# Substitutions in a minibinder against a SmpA/OmlA domain lipoprotein

The starting design was a helical minibinder of 64 residues, modelled against a lipoprotein SmpA/OmlA domain-containing protein from Gammaproteobacteria.

Target sequence: MPPIKHLALPAVLTTLLAACASTQPLEDQSGTNLVDTTQPIYTLVNLHPDQQRKRLYTVNYQQDGLIPRCTQVDLQDYSNKSITFKETKTDTVYTLIRHKSSPDFAKYLQGYFGTECTATNNLTLSSLDKKGIGQGKALTGMTKEGVTLAIGFPPEHTTPSLKNNEWMYWSNRWNKFIVIFNDKGLVERIQD

Starting design: QAYSYFTPEELAEMEELGEGAKEEFLLDVEEDPGLTAEQYRRIFRLMKNKGMSYYKAAEEARRS

Structure prediction before any mutation:
């Protein structure tokens, strides 16, 4: 009698890891997990940290430091409350802290970090946009895209739609300024 | 502590300007020891009235 009757496929294809961790997965806009990837990670917009403390908040205070967009970083110590990142060229470590007004931290970070970043000189933007991006400032005549790359996103709780022609930014926790766009989508003035 | 450098009126003013602003500022003060109460108050006024970052305001306050 033949000893074997069945070729059971032992192929238990173990399902991929569930995204059920206690901290929301940090994914870029294409769904790549930024904590787990081996791809280089870049800042997508300019960041303005506190130069002394190497600290930022999700409300995007426009502090005196400048990390240019497309800076390569290593992401570290990601949690529901903060993320640490290291600038690979300098080994400088920064901490980005979730503000109480920013309920979806992983979604916020998705706008700031990614695996692809086109250098500013290669973007299809005006020379004025590129100047403002290089300076880390919103300048009169810049486009909304130029402003976003130059100073990041306005906090959502005070600017609920980027289609608005008034974007409220904060220079610190007690001071704000408003970037005002004309009907052509160009910066008309800065109001503080 | 950082709370003790400020009058109740100053602490209340910090709270009026936004949720969490007082706590964020007092954390900055705690992490930047070695200034006088007058210097910490000046940092607060420079940030609030002149729009400075903590770093710039602290540089300015140390000169006085």
């Amino acid at each position: 009698m033949p000893p074997i009757k069945h070729l059971a496929l032992p192929a238990v294809l173990t399902t991929l890891l569930a995204a059920c961790a206690s901290t929301q997965p940090l994914e870029d806009q294409s769904g790549t997990n930024l904590v787990d990837t081996t791809q280089p990670i870049y800042t997508l917009v300019n960041l303005h940290p506190d130069q002394q403390r190497k600290r930022l908040y999700t409300v995007n205070y426009q502090q005196d430091g400048l990390i240019p967009r497309c800076t390569q970083v290593d992401l570290q110590d990601y949690s529901n409350k903060s993320i640490t990142f290291k600038e690979t060229k300098t080994d400088t470590v920064y901490t980005l802290i979730r503000h109480k007004s920013s309920p979806d931290f992983a979604k916020y970070l998705q706008g700031y970090f990614g695996t692809e970043c086109t250098a500013t000189n290669n973007l299809t933007l005006s020379s004025l946009d590129k100047k403002g991006i290089g300076q880390g400032k919103a300048l009169t005549g810049m486009t909304k895209e130029g402003v976003t790359l130059a100073i990041g996103f306005p906090p959502e709780h005070t600017t609920p739609s980027l289609k608005n022609n008034e974007w409220m930014y904060w220079s610190n926790r007690w001071n704000k300024f408003i970037v005002i766009f004309n009907d052509k989508g160009l910066v008309e003035r800065i109001q503080d | 502590q950082a709370y003790s450098y400020f009058t109740p009126e100053e602490l209340a003013e910090m709270e009026e300007l936004g949720e969490g602003a007082k706590e964020e500022f007092l954390l900055d003060v705690e992490e930047d020891p070695g200034l006088t109460a007058e210097q910490y108050r000046r940092i607060f006024r420079l940030m609030k009235n002149k729009g400075m970052s903590y770093y710039k305001a602290a540089e300015e306050a140390r000169r006085s």

All structures and binding outcomes here were computed, with no experimental measurements behind them.

The binder gathered Met14, Leu17, Ala21, Phe25, Phe44, Met47 and Lys48 around Trp174, a loop residue of the target. On the binder's second helix, Glu24, Asp28 and Glu31 formed salt bridges with a patch made of target Arg53, Arg55 and Arg173. The end of the third helix and the following loop made backbone hydrogen bonds to target Asn172 and Asn175.

A script chose the substitutions, all in the binder. Each mutant was built on and compared with the working design, the best one up to that point.

## Ala21Thr

Ala21, in the second helix, packed against target Arg173 and Trp174. Given Ala21Thr, the model expected diminished binding, and the starting design was retained. The mutant could not be placed reliably on the target. Threonine branches close to the backbone and suits helices less well than alanine, which may have mattered at this close contact.

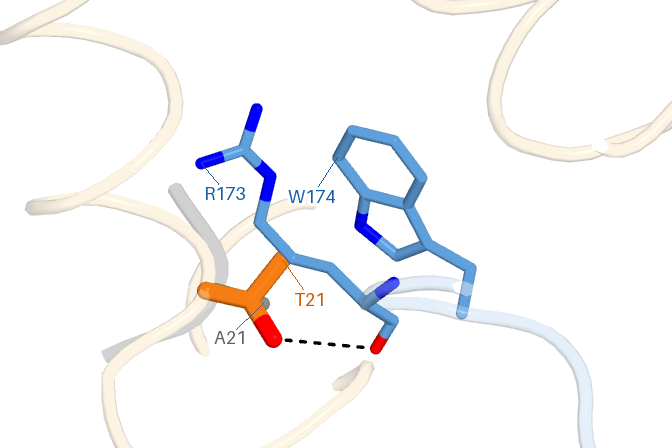
Ala21Thr beside target Arg173 and Trp174, with the old side chain in gray, the new one in orange and target residues in blue. The close-ups each come from a single predicted structure, whose polar contacts are dashed; the text follows the consensus of the predictions, so the two can differ.

## Leu17Glu

Leu17, in the loop before the second helix, lay against target Trp174. With Leu17Glu, predicted binding improved greatly, and this mutant became the working design. Glu17 formed a salt bridge with target Lys176, while binder Glu24 lost its hydrogen bond to target His99. With other residues still covering the tryptophan, pairing with the neighbouring positive charge was probably a better use of this position.

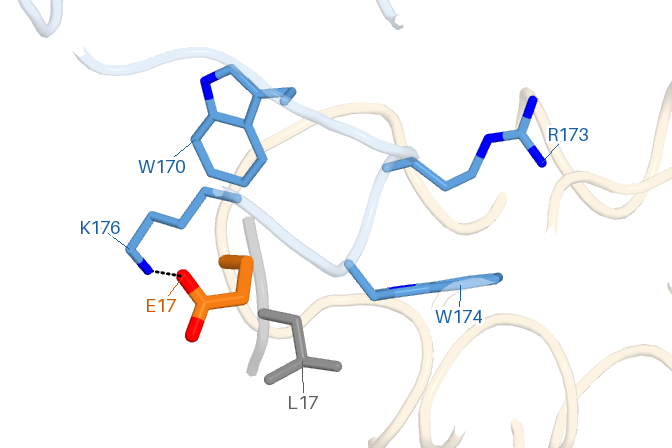
Leu17Glu with target Trp170, Arg173, Trp174 and Lys176.

## Ala21Thr in the Glu17 background

Binder Ala21 still touched target Arg173 and Trp174 when threonine was tried again. The substitution was expected to weaken binding and was not kept. Thr21 met Arg173 but no longer Trp174, and binder Glu24 regained its hydrogen bond to target His99. In this background, the branched side chain may have disturbed the fit against the tryptophan.

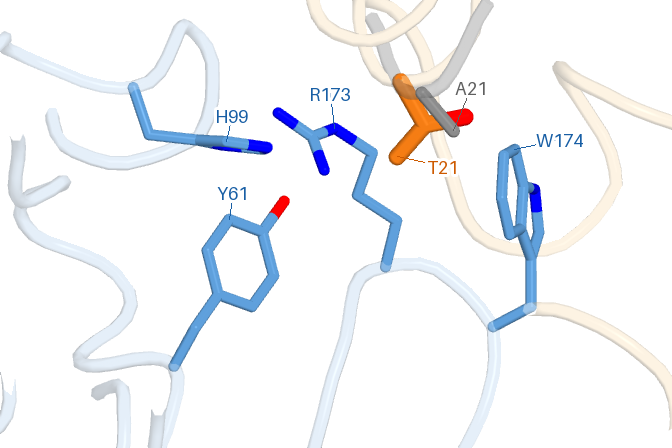
Ala21Thr with target Tyr61, His99, Arg173 and Trp174.

## Phe25Trp, Glu30Asp and Lys48Pro

Phe25, in the second helix, and Lys48, in the third, both rested on target Trp174, and Lys48 also made a backbone hydrogen bond to target Asn175. Glu30, in the second helix, had no lasting target contact.

The computed result for the combination was much weaker binding, and it was discarded. No dependable bound arrangement emerged. Tryptophan could have crowded the target's own tryptophan, and proline could have distorted the helix, but the effects were not separable.

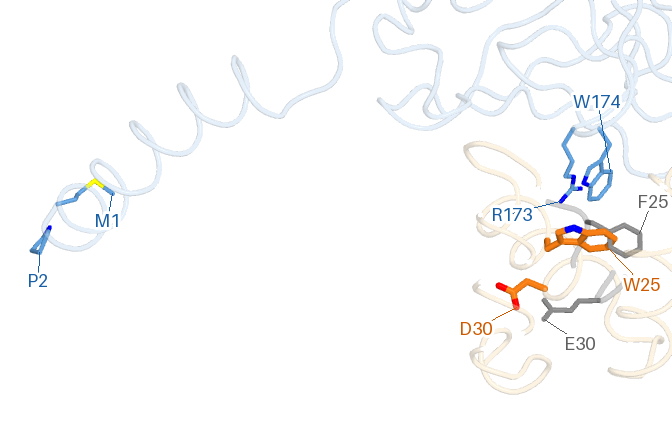
Phe25Trp and Glu30Asp with target Met1, Pro2, Arg173 and Trp174.

## Ala21Gln

The alanine facing target Arg173 and Trp174 was next replaced by a longer, polar residue. Introduced into the working design, Ala21Gln produced a large loss in predicted binding and was rejected.

Gln21 kept both packing contacts and added a hydrogen bond to the Arg173 backbone, while binder Glu19 gained contacts with target His157 and Trp170. However, the backbone hydrogen bonds from binder Met47 to target Asn175 and from binder Met52 to target Asn172 disappeared. Accommodating the larger residue may have shifted the binder, at a cost the new contacts did not repay.

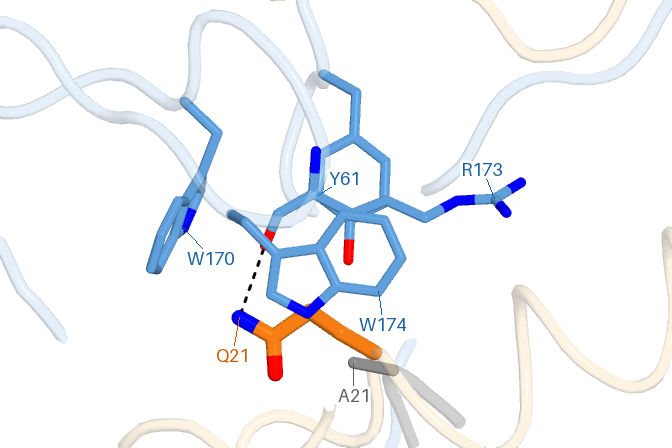
Ala21Gln with target Tyr61, Trp170, Arg173 and Trp174.

## Met14Ile

In the working design, Met14 of the first helix both packed on target Trp174 and made a backbone hydrogen bond to it. Met14Ile undermined the modelled interaction, so methionine stayed. Ile14 preserved the hydrogen bond but lost the packing, and binder Glu24 again bonded to target His99. The shorter, branched side chain probably could not reach the ring as flexible methionine did.

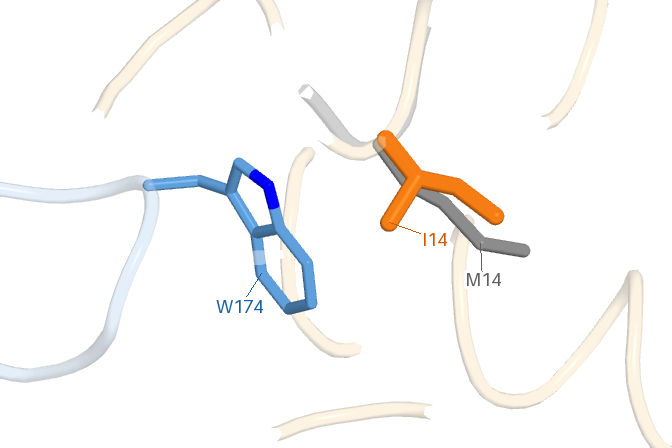
Met14Ile beside target Trp174.

## Lys48Glu

Binder Lys48, with its side chain on target Trp174 and its backbone bond to target Asn175, was here changed alone. Given Lys48Glu, the model expected greatly diminished binding, and lysine was retained. The position of the mutant on the target was uncertain. Lysine offers an aromatic ring a long hydrocarbon stem and a positive charge, and shorter, acidic glutamate may have been a poor replacement in either respect.

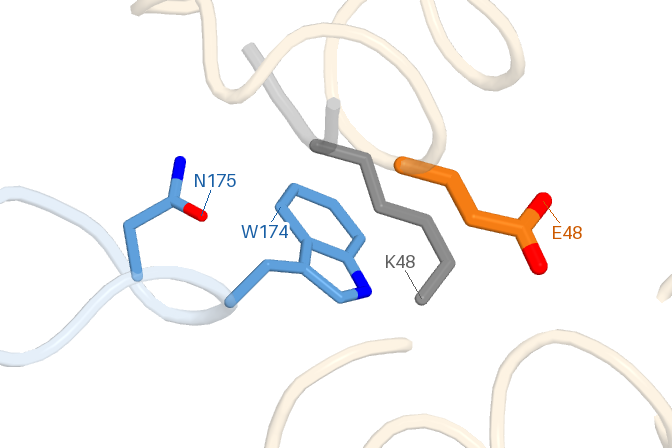
Lys48Glu with target Trp174 and Asn175.

## Met14Glu, Glu30Asp and Lys48Arg

This mutant altered Met14 and Lys48, both in contact with target Trp174, along with Glu30, which had no regular partner. Predicted binding suffered severely, and none of the substitutions was kept. The model again found no convincing complex. Placing a negative charge where methionine had covered the ring was a plausible cause, so the mutant did not establish whether arginine alone could replace Lys48.

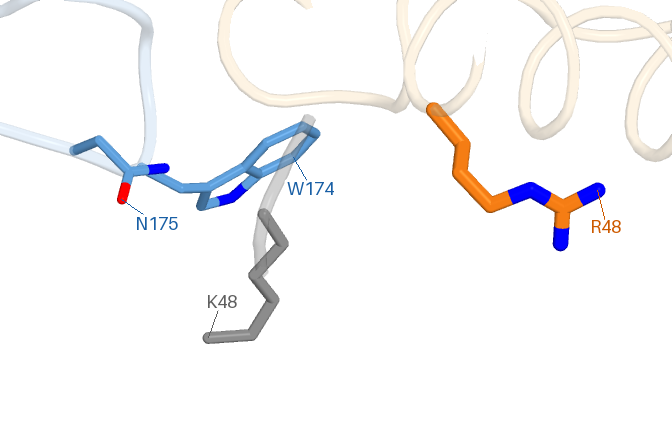
Lys48Arg with target Trp174 and Asn175, shown with the mutant superimposed on the earlier design's pose.

## Met47Val

Met47, in the third helix, touched target Trp174 and made backbone hydrogen bonds to target Asn172 and Asn175. Met47Val was expected to weaken binding and was set aside. Val47 kept all these contacts, so they did not explain the loss. Valine's smaller surface or lower helix preference may have contributed.

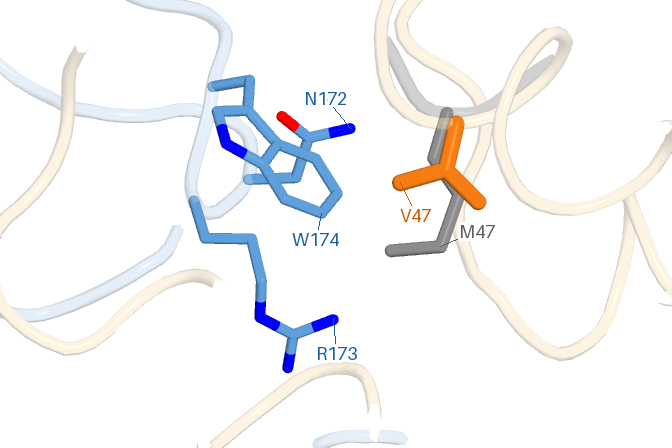
Met47Val with target Asn172, Arg173 and Trp174.

## Ser53Asp

Binder Ser53, in the loop before the fourth helix, sat against target Asp64. The calculation for Ser53Asp gave weaker binding, and serine remained. Asp53 made a hydrogen bond to the Asp64 backbone but also brought the two negative side chains close together. Their repulsion probably outweighed the bond.

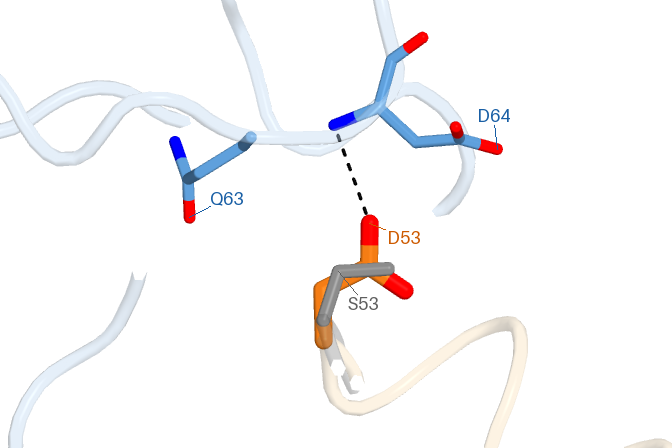
Ser53Asp with target Gln63 and Asp64.

## Glu15Ala, Gly20Asp and Asp32Glu

Neither Glu15, in the first helix, nor Gly20, in the second, contacted the target consistently. Asp32, in the loop after the second helix, packed against target Arg53 and formed a salt bridge with it. Introduced together, the substitutions produced a gain in predicted binding, and all were carried into the new working design.

Asp20 packed against target His99 and Lys100, with a hydrogen bond to the former and a salt bridge to the latter. Glu32 kept the Arg53 salt bridge without the packing, Ala15 stayed clear of the target, and binder Glu19 lost a backbone hydrogen bond to His99. The new charge pair was an attractive explanation, but no mutant isolated it.

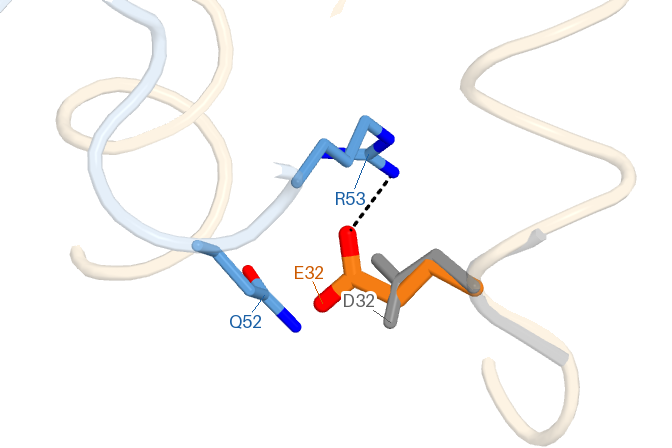
Asp32Glu with target Gln52 and Arg53.

## Tyr55Lys

Binder Tyr55, in the fourth helix, lay against target Gln51, Gln52 and Asp64. Tyr55Lys reinforced the modelled interaction and was adopted into the working design. Lys55 touched only Asp64. Although no salt bridge was seen, a positive charge near that aspartate may have been worth more than the tyrosine's broader packing.

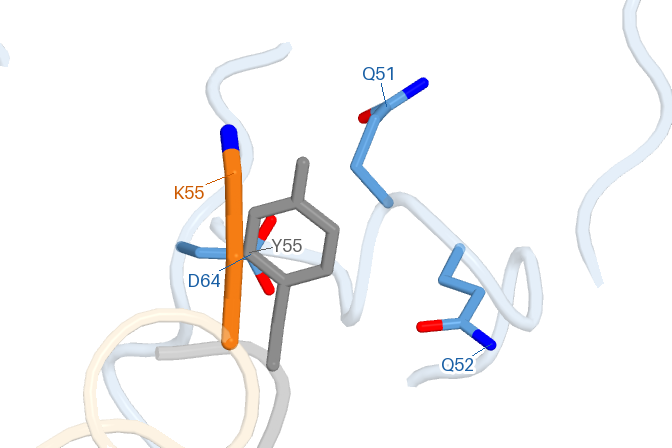
Tyr55Lys with target Gln51, Gln52 and Asp64.

## Ala21Thr in the Lys55 background

Threonine was tried in the updated working design, where Ala21 still met target Arg173 and Trp174. This time the model expected essentially unaltered binding, and alanine was retained. Thr21 kept both contacts. Its earlier penalty therefore seemed to depend on the surrounding design, although a larger residue had brought no predicted benefit in any background.

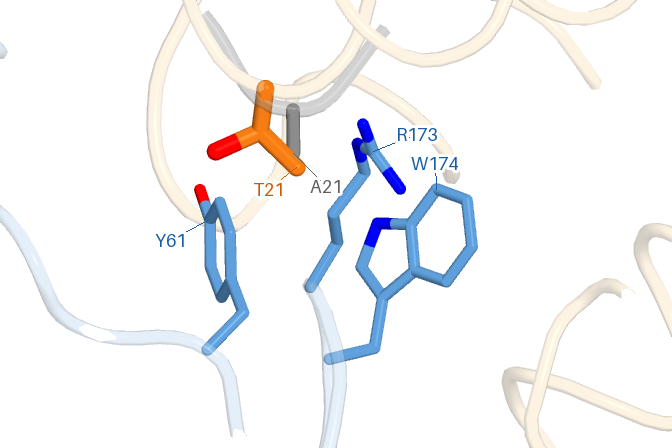
Ala21Thr with target Tyr61, Arg173 and Trp174.

## Asp28Trp, Met47His and Lys48Trp

Binder Asp28 formed salt bridges with target Arg53, Arg55 and Arg173 and a backbone hydrogen bond to Arg53, despite lying near target Asp50. Binder Met47 and Lys48 covered target Trp174 and made backbone bonds to the flanking asparagines.

Predicted binding suffered heavily, and the mutant was dropped. The model could not settle on a bound position. Removing a central charge while adding rings beside Trp174 probably disrupted both regions, though each substitution's share was unknown.

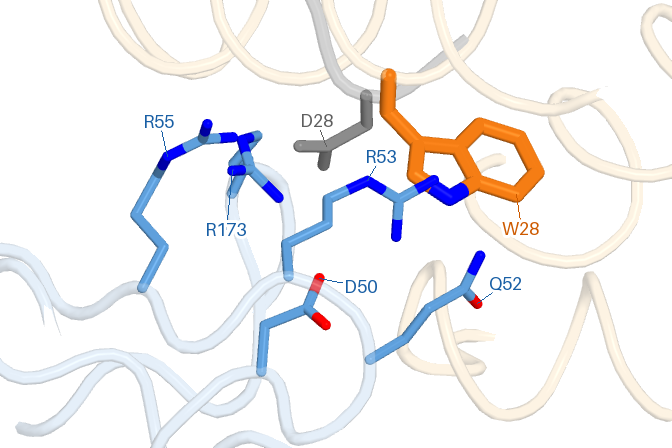
Asp28Trp with target Asp50, Gln52, Arg53, Arg55 and Arg173, shown with the mutant superimposed on the earlier design's pose.

## Leu27Gln

Leu27, in the second helix, packed against target Arg55. Leu27Gln was expected to leave binding about as it was, and the working design stood. Gln27 only grazed target Arg55 and Tyr57, suggesting that the leucine contact contributed little.

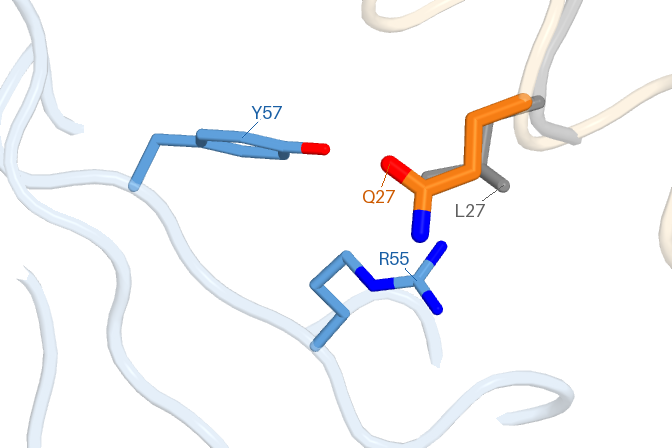
Leu27Gln with target Arg55 and Tyr57.

## Tyr3Glu, Leu27Gln and Glu32Asp

Tyr3, in the binder's N-terminal loop, had no persistent target contact. Leu27 touched target Arg55, and Glu32 paired with target Arg53. Computed binding for the combination was roughly unchanged, and it was not adopted.

Glu3 remained unengaged, Gln27 brushed Arg55, and Asp32 made only marginal contact with Arg53. Elsewhere, binder Asp20 gained a hydrogen bond to the backbone of target Lys100, and binder Glu23 gained a salt bridge with that lysine. Binder Asp28 no longer lay close to target Asp50, while binder Lys55 lost contact with target Asp64. These gains and losses may have cancelled.

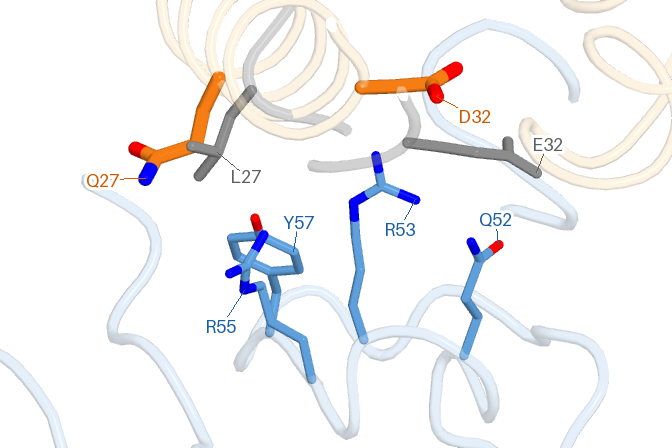
Leu27Gln and Glu32Asp with target Gln52, Arg53, Arg55 and Tyr57.

## The resulting design

The best design carried Glu15Ala, Leu17Glu, Gly20Asp, Asp32Glu and Tyr55Lys. Its interface was modelled with confidence, and its predicted binding was far better than that of the starting design.

Final sequence: QAYSYFTPEELAEMAEEGEDAKEEFLLDVEEEPGLTAEQYRRIFRLMKNKGMSYKKAAEEARRS

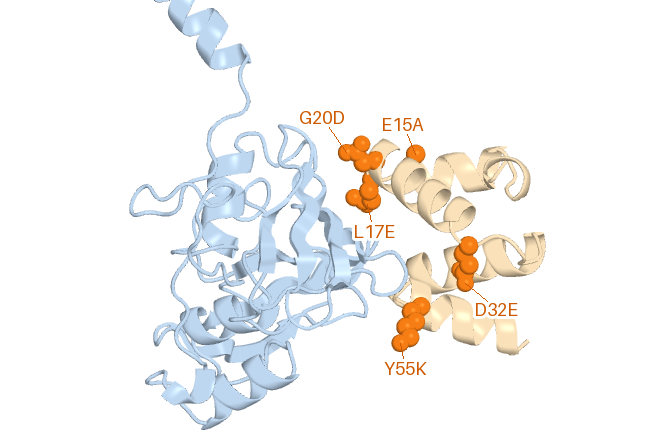
The whole final complex, with the target in pale blue, the binder in pale orange and side chains that differ from the start as orange spheres.

## What the predictions favored

The predictions favored a close cover for target Trp174, supplied by binder Met14, Ala21, Phe25, Phe44, Met47 and Lys48, with backbone hydrogen bonds to target Asn172 and Asn175. Methionine was preferred to the branched residues tried at positions 14 and 47, and small alanine was the safest choice at 21. Every mutant that replaced Lys48 lost a reliable pose, although only glutamate was tested alone.

Around this core, the predictions favored charges complementary to the target's. Binder Glu17 paired with target Lys176 and gave the largest predicted gain. Binder Asp20 paired with target Lys100, and binder Glu24, Asp28, Glu31 and Glu32 served the target's arginine patch. Near target Asp64 the preference reversed, with lysine favored at binder position 55. Position 27 tolerated either leucine or glutamine. The changes to avoid, according to these predictions, were a long side chain at binder position 21, less complete packing on Trp174, and an acidic residue at binder position 48 or 53.